A nanobody against a ParB/Sulfiredoxin domain-containing protein

The target is a ParB/Sulfiredoxin domain-containing protein, or possibly one domain of it, and the binder is a nanobody. All structures and binding changes here come from computation, not measurement.

Target sequence: MSITSAAVDLITLINGLKVPVGSLGMTRQSMPQIDDDKLDRFIDELAERQIDMSEETVNVSELRLMQAEINKHKIWALMRVLRSKKGLRPIIITRDDYVLDGSHRMVAKLNKGPRTKIKVIRINMNALALVRMINSDRHSFGVRYRSYSGKELDGEG

Starting nanobody: QVQLVESGGGVVQTGDSLMLSCTVSGHISSTTIVGWFRQTPRKQREFVAAISWEGATPIYGNSVKGRFTVSRDNAKNMVYLRMNSLKPEDTAVYFCAVRSNSSGYYSDPEVYDYWGQGTQVTVSS

Predicted starting complex, target first:
């Protein structure tokens, strides 16, 4: 009996997860992807270009999405993992509060409570300008892109 | 196998500048990050700044952004923290630390493996 009731409750909970209002409407294919082993390279490249960065604590409710696509089942799974983890990769945001990296982790944190504060790395550049700059020199930033079929869109490496 | 010694602390007045030094000795790799933290007796250690040993970049805590600058001189095995426009709330013991692990936030003290003993900075109003 409890398994059936729990399954219905889970489906209802997942469907009711809060997602920030609005987005920049960017597709998954247009979002730069920063692999775990490339994060320090990405940060170093921003600094080479004299772009200021800081680690801050912000209210998660202030953050906004770049990409339109959000998977609520992935968010629910992350909420279970994020309870106990330290050393997780940073959530990276823009000057104008858009999430560049860590969108699902951000939404998972939003759903833990109405006043949740999180640590972020803030890049002192607006989202659209930042993405344009990254796209113009993806190899220097060490980013890659996904295709609709899941094939990587990066050049030969 | 890494030793850290801070120096340059002291008593200054509001609005003054001060430069701290951190001498880093021992085994240092290309992925080494040196961080500056500060602590008052009643608070947890607060992240101030970090710089890569062989990369380009500092990261700053929000409370010091625009006022503090971290730099390094690898030939002297030194990392510096220049603190401008000092305020009474900057009063703390300042520590340098080294992290060998590239995971996690620069501001998480738990990812730093080696710590100095600290140097006191006191800013009078």
């Amino acid at each position: 009996m409890s398994i059936t009731s729990a399954a219905v409750d889970l489906i209802t909970l997942i469907n009711g997860l809060k997602v920030p209002v609005g987005s920049l409407g960017m597709t998954r294919q247009s979002m730069p992807q920063i692999d775990d082993d490339k994060l320090d390279r990405f940060i170093d490249e921003l600094a080479e270009r004299q772009i200021d960065m800081s680690e801050e604590t912000v209210n998660v409710s202030e953050l906004r999405l770049m990409q339109a696509e959000i998977n609520k089942h992935k968010i629910w799974a992350l909420m279970r993992v994020l309870r106990s983890k330290k050393g997780l990769r940073p959530i990276i945001i823009t000057r104008d509060d858009y999430v560049l990296d860590g969108s699902h982790r951000m939404v998972a944190k939003l759903n833990k409570g109405p006043r949740t504060k999180i640590k972020v790395i803030r890049i002192n550049m607006n989202a659209l300008a930042l993405v344009r700059m990254i796209n113009s020199d993806r190899h220097s930033f060490g980013v890659r892109y996904r295709s609709y079929s899941g094939k990587e869109l990066d050049g030969e490496g | 196998q890494v030793q850290l010694v801070e120096s340059g602390g002291g008593v200054v007045q509001t609005g003054d500048s001060l430069m701290l030094s951190c001498t880093v000795s021992g085994h240092i790799s290309s992925t080494t990050i040196v961080g500056w933290f500060r602590q008052t007796p009643r608070k947890q250690r607060e992240f101030v700044a970090a710089i890569s040993w062989e990369g380009a970049t500092p990261i700053y805590g929000n409370s010091v952004k625009g006022r503090f600058t971290v730099s390094r001189d690898n030939a002297k095995n030194m990392v510096y923290l220049r603190m401008n426009s000092l305020k009474p709330e900057d009063t703390a013991v300042y520590f340098c630390a080294v992290r060998s692990n590239s995971s996690g936030y620069y501001s998480d003290p738990e990812v730093y493996d080696y710590w100095g003993q600290g140097t006191q900075v006191t800013v009078s109003s």

Numbering runs sequentially along each chain, without an antibody scheme. In the nanobody's CDR2, Ala56 and Thr57 rest on a target helix at Ala47, while Ile59 lies along the strand from Met53 to Glu55. Framework residues Tyr60, Asn62 and Lys65 continue the contact along that strand. In CDR3, Tyr105 through Asp108 gather around the target's Glu55 and Lys119. Each variant is compared with its parent, the best design so far.

1. Thr57→Tyr, in CDR2, is predicted to weaken binding. Threonine sits against the target's Ala47, whereas the tyrosine variant cannot be placed reliably on the target. A large ring may not fit so close to the helix.

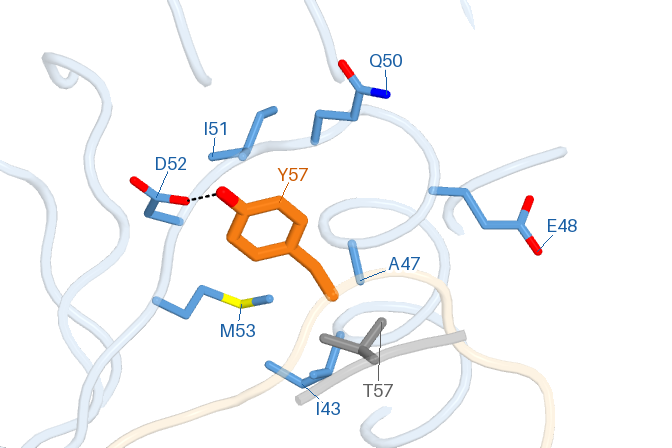
Thr57→Tyr, with the old side chain in gray, the new one in orange, and target residues including Ile43, Ala47 and Met53 in blue. The close-ups each come from a single predicted structure, whose polar contacts are dashed; the text follows the consensus of the predictions, so the two can differ.

2. Tyr106→Leu, in CDR3, is computed to be unfavorable. The tyrosine lies against the target's Glu55 and Ile121, and its backbone hydrogen-bonds to Glu55. Leucine yields no dependable model of the complex, which suggests that hydrophobicity alone is not enough here.

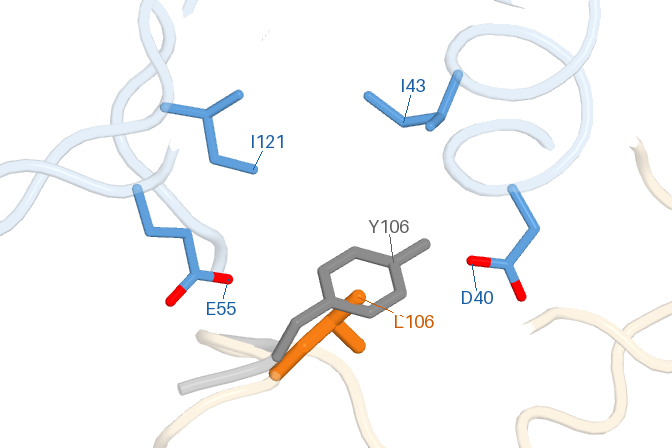
Tyr106→Leu beside target residues Asp40, Ile43, Glu55 and Ile121.

3. With Tyr106→Ser, predicted affinity decreases. The variant's position on the target is uncertain. Serine could in principle keep the backbone bond to the target's Glu55, so the missing ring and its packing are the likelier cause.

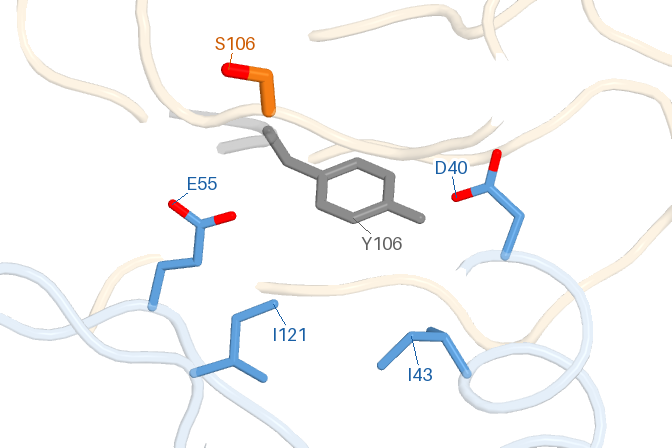
Tyr106→Ser laid onto the parent's pose, near target residues Glu55 and Ile121.

4. The CDR3 variant Tyr105→Trp is predicted to bind more weakly. Tyrosine nestles among the target's Glu55, Pro90, Lys119 and Val120, hydrogen-bonding to the backbone of Ile91 and Lys119. No convincing arrangement emerges for tryptophan, whose double ring may be too bulky.

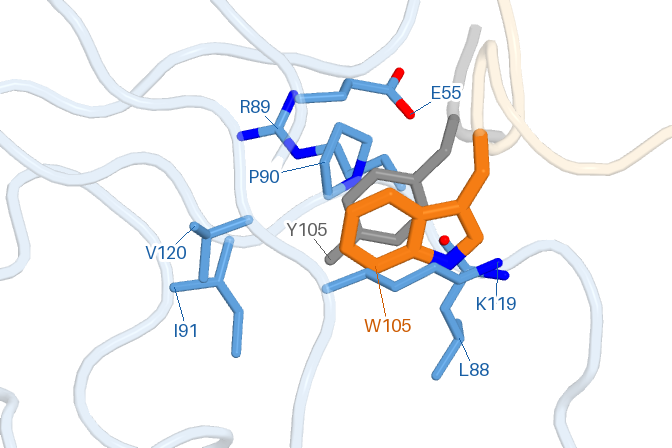
Tyr105→Trp among target residues Glu55, Pro90, Ile91 and Lys119.

5. Tyr105→Phe is predicted to weaken binding. This edit removes only the hydroxyl, yet the complex can no longer be modelled with confidence. The hydroxyl's bonds to the target backbone probably help anchor the ring.

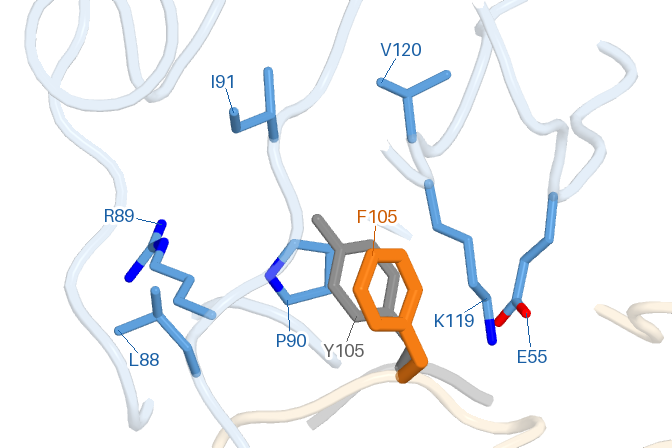
Tyr105→Phe with target residues Pro90, Ile91, Lys119 and Val120.

6. Predicted affinity decreases with Thr57→Ser. Serine keeps the hydroxyl but lacks a methyl group, and the parent's contact with the target's Ala47 gives way to an unresolved binding mode. Since larger and smaller replacements both fare worse, threonine's compact, branched shape may matter.

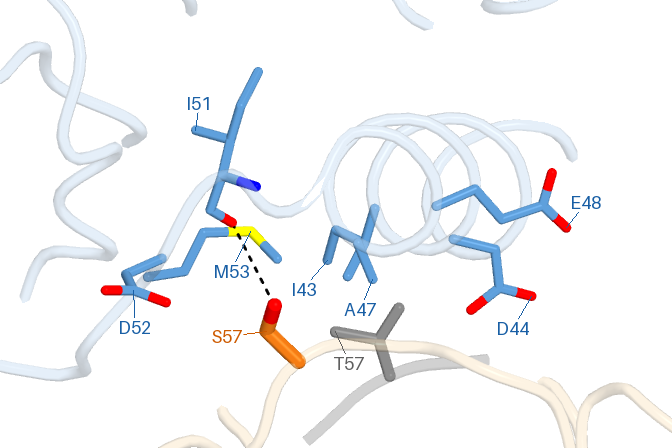
Thr57→Ser near target residues Ile43, Asp44 and Ala47.

7. Tyr105→Arg is computed to be unfavorable. Arginine might seem a natural partner for the target's Glu55, but the variant finds no trustworthy placement. A flexible, charged chain is probably a poor substitute for the ring beside the target's Pro90.

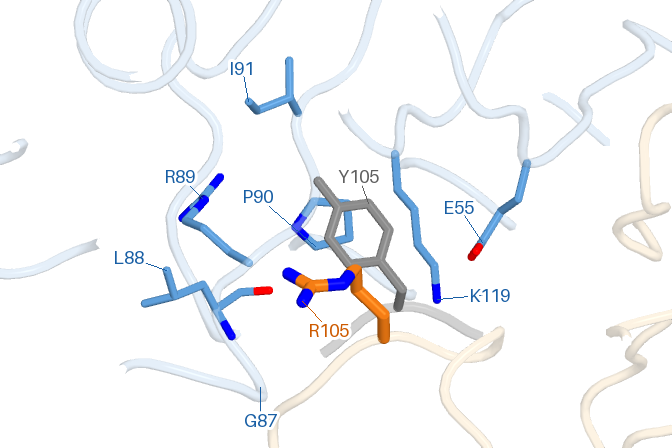
Tyr105→Arg laid onto the parent's pose, with target residues Glu55, Pro90 and Lys119.

8. Val111→Glu, in CDR3, is predicted to strengthen binding. Valine has no lasting contact, while glutamate just reaches the target's Lys86 and Gly87. Elsewhere, binder Ala56 loses its packing against the target's Glu48. Attraction to the lysine is a plausible benefit, though no salt bridge appears. The edit is carried forward.

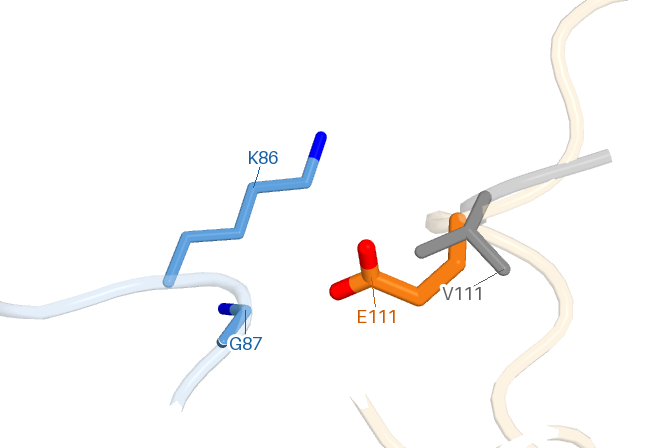
Val111→Glu beside target residues Lys86 and Gly87.

9. With Pro58→Lys, in CDR2, predicted affinity increases greatly. Proline only grazes the target's Ala47, and lysine only grazes Met53, so the main changes lie elsewhere. Binder Ala56 gains packing against the target's Ala47 and Glu48, and binder Arg99 forms a salt bridge with Asp40, although binder Ile59 loses contact with Ile43. Replacing proline may let the backbone settle, and a positive charge may suit the acidic helix. This variant becomes the parent.

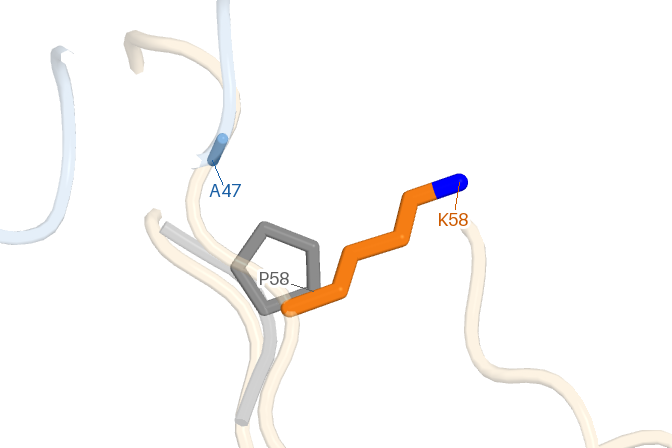
Pro58→Lys near target residue Ala47.

10. The CDR2 variant Ser52→Arg is predicted to bind more tightly. Serine skims the target's Asp44, and arginine lightly meets both Asp40 and Asp44. The binder's Arg99 salt bridge disappears, as do the contacts of its Tyr106 with the target's Asp40 and Ile43. Charge attraction may help, but the contacts alone do not explain the gain. Arg52 is kept.

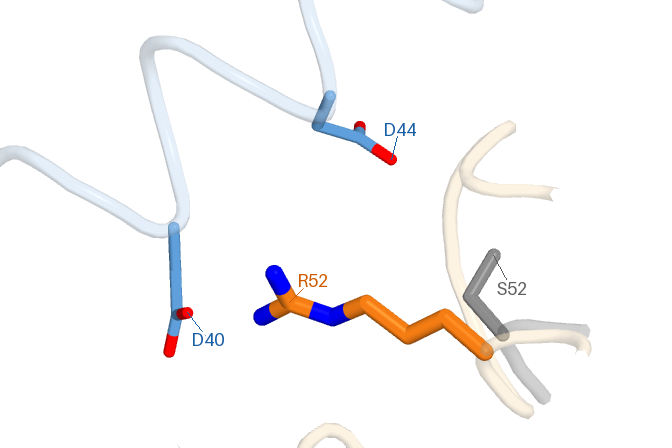
Ser52→Arg with target residues Asp40 and Asp44.

11. Asp113→Ala, in CDR3, leaves predicted affinity essentially unchanged. Neither residue consistently touches the target, so removing a negative charge this far away seems to offer nothing. The parent keeps Asp113.

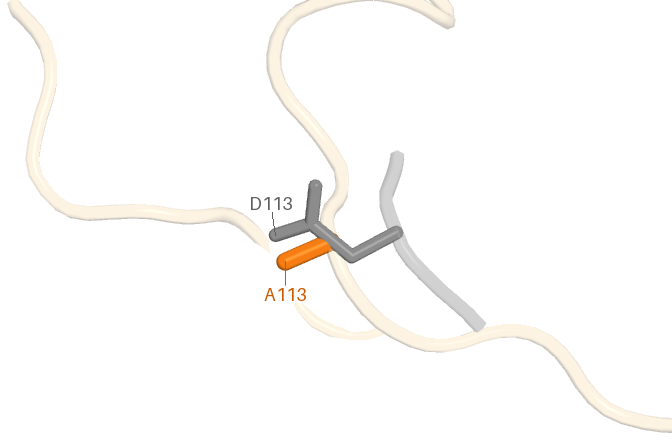
Asp113→Ala, with no target residue close enough to be drawn.

12. Ile59→Tyr, in CDR2, is computed to be unfavorable. Tyrosine preserves the packing against the target's Met53 and Ser54 and adds Glu55, while binder Arg52 and Tyr105 also gain contacts. However, binder Tyr60 loses its backbone hydrogen bonds to Met53 and Glu55, and binder Thr57 leaves the target's Ile43. The larger ring may pry the paired backbones apart, costing more than the extra packing repays.

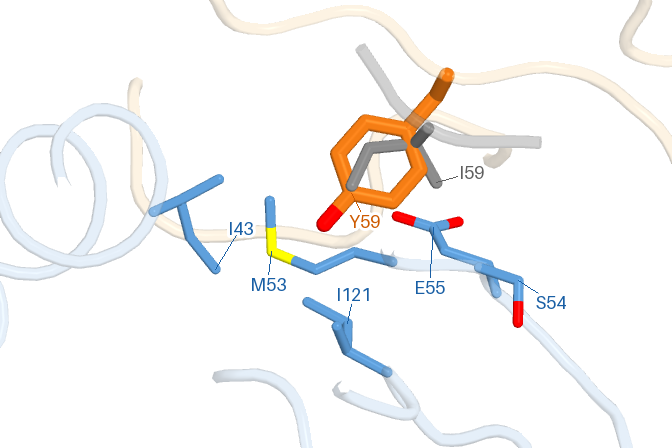
Ile59→Tyr alongside target residues Met53, Ser54 and Glu55.

13. Tyr105→His is computed to be roughly neutral. Histidine packs against the same target residues as tyrosine and retains the bond to the Lys119 backbone, trading the Ile91 bond for one to Glu55. Binder Phe47 also comes to rest on Glu55. A single ring that can hydrogen-bond appears sufficient, at least in this parent. Tyr105 stays.

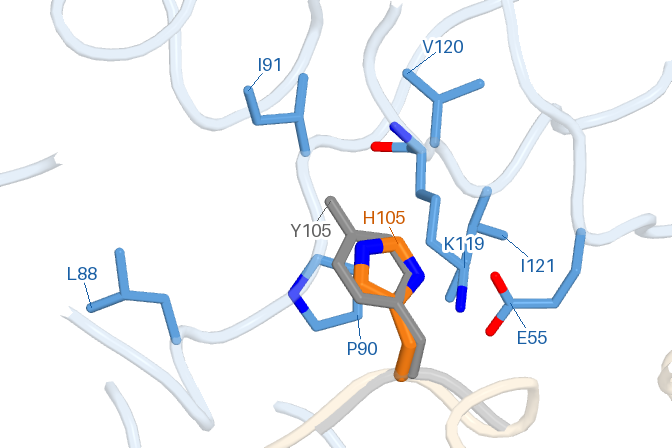
Tyr105→His among target residues Glu55, Pro90, Ile91 and Lys119.

14. The CDR3 variant Ser102→Gly is predicted to bind about as tightly as the parent. Serine brushes the target's Asp40 and glycine makes no stable contact, so that light touch seems dispensable. The edit is not kept.

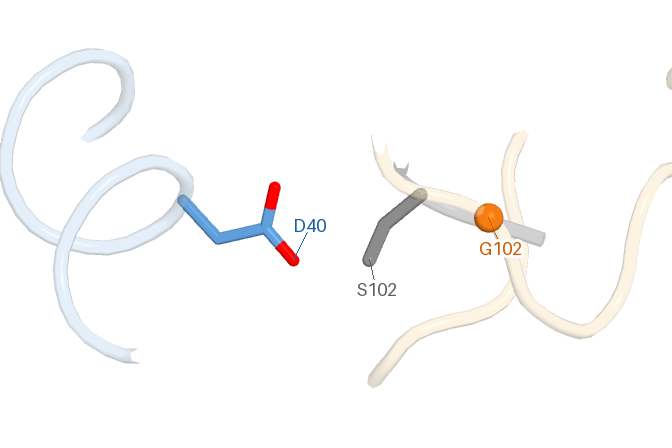
Ser102→Gly near target residue Asp40.

15. Gly104→Met, in CDR3, makes little difference to predicted affinity. Glycine sits at the fringe of the target's loop residues Gly87, Leu88 and Pro90. Methionine packs against Leu88, and binder Tyr105 gains contact with the target's Ile121. The cost of ordering a flexible side chain may offset these additions. The parent retains glycine.

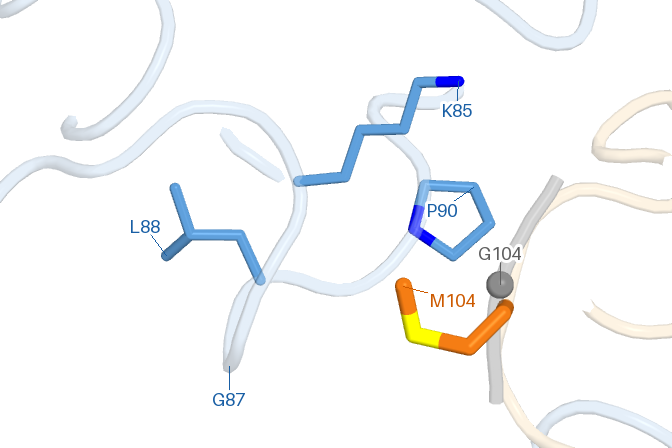
Gly104→Met beside target residues Gly87, Leu88 and Pro90.

16. Lys58→Trp is predicted to weaken binding severely. Where lysine only skims the target's Ala47 and Met53, tryptophan presses on Ala47 and Gln50. Binder Ala56 loses its backbone hydrogen bond to the target's Asp44, and the target's Ile121 gains contact with binder Ile59 but loses Tyr106. The bulky ring may displace CDR2, and the lost charge may add to the cost.

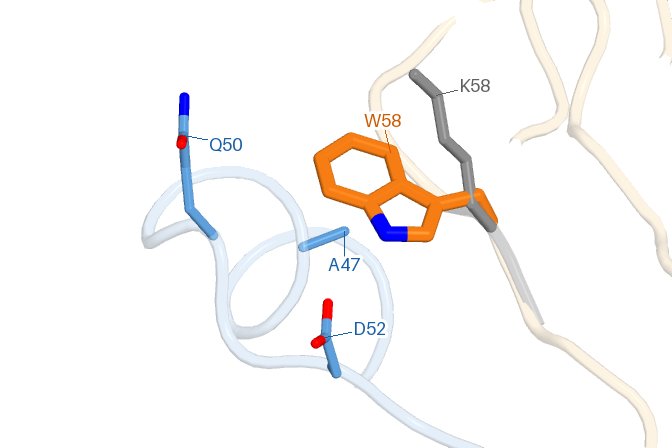
Lys58→Trp with target residues Ala47, Gln50 and Asp52.

17. Tyr105→Arg, now made in the current parent, is computed to be unfavorable. Arginine abandons tyrosine's partners for the target's Gly87 and Leu88, hydrogen-bonding to the Gly87 backbone. Binder Ser107 also loses its backbone bond to the target's Glu55. The new loop contacts apparently cannot make up for the vacated site.

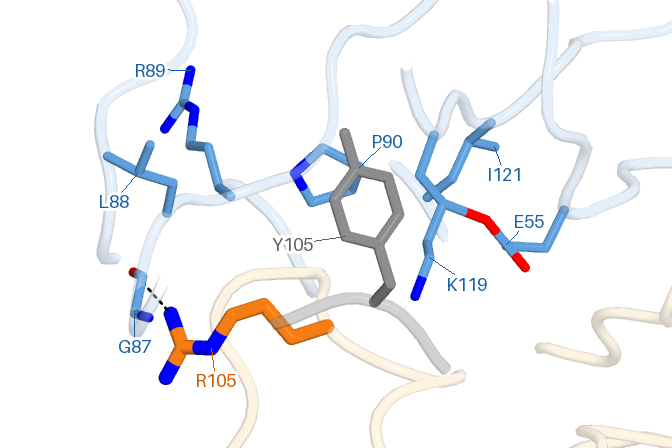
Tyr105→Arg near target residues Glu55, Gly87, Leu88 and Pro90.

18. With Tyr105→Gln, predicted affinity decreases. Of tyrosine's contacts, only packing against the target's Pro90 survives. Binder Tyr106 and Ser107 lose their backbone bonds to Glu55, and binder Asp108 loses its salt bridge to Lys119, though binder Glu110 gains one to Lys86. Polarity without a ring seems unable to hold this stretch of CDR3 in place.

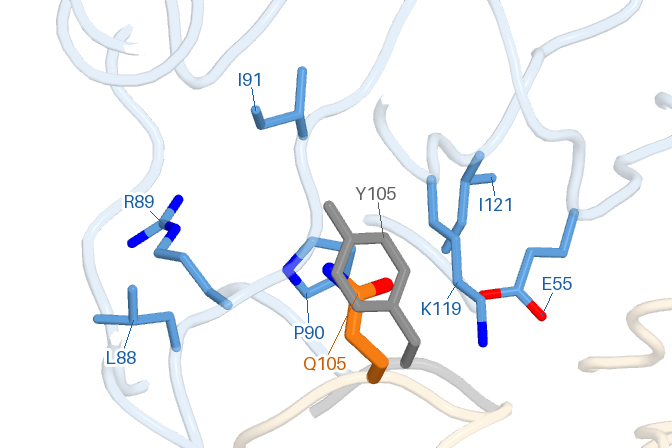
Tyr105→Gln among target residues Glu55, Pro90 and Lys119.

The best design overall carries Ser52→Arg, Pro58→Lys and Val111→Glu. It is predicted to bind far more tightly than the starting nanobody, and its interface is modelled with confidence.

Final nanobody: QVQLVESGGGVVQTGDSLMLSCTVSGHISSTTIVGWFRQTPRKQREFVAAIRWEGATKIYGNSVKGRFTVSRDNAKNMVYLRMNSLKPEDTAVYFCAVRSNSSGYYSDPEEYDYWGQGTQVTVSS

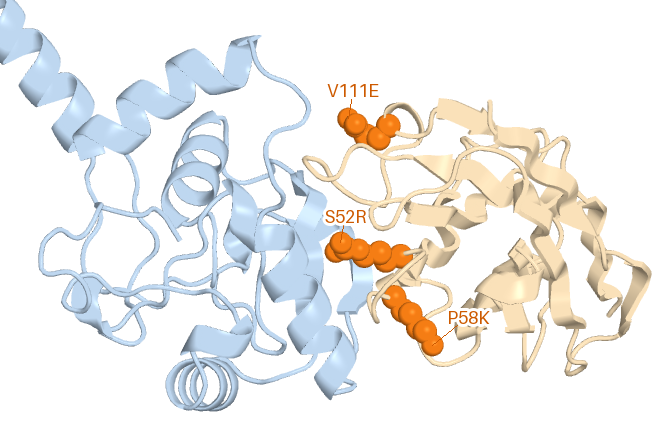
The whole final complex, with the target pale blue, the binder pale orange, and the side chains of binder Arg52, Lys58 and Glu111 as orange spheres.

The predictions favor a binder that preserves two anchors. In the first, binder Ala56 and Thr57 meet the target helix and hydrogen-bond to Asp44. Beside them, binder Ile59 packs along the target strand, Tyr60 and Asn62 pair with its backbone, and Lys65 forms a salt bridge with its Glu56. Branched, moderately sized side chains are preferred here: threonine at 57 and isoleucine at 59.

The second anchor is binder Tyr105 through Asp108, around the target's Glu55 and Lys119. Position 105 favors a single ring able to hydrogen-bond, either tyrosine or histidine, and 106 favors tyrosine over leucine or serine. Ser107 and Asp108 supply hydrogen bonds and a salt bridge, though alternatives are untested.

The predicted gains come from the edges, with positive side chains at binder positions 52 and 58 near the acidic helix and a negative one at 111 near the target's Lys86. The predictions argue against large aromatics at binder positions 57 to 59, against removing the rings at 105 and 106, and against extra packing that sacrifices backbone hydrogen bonds.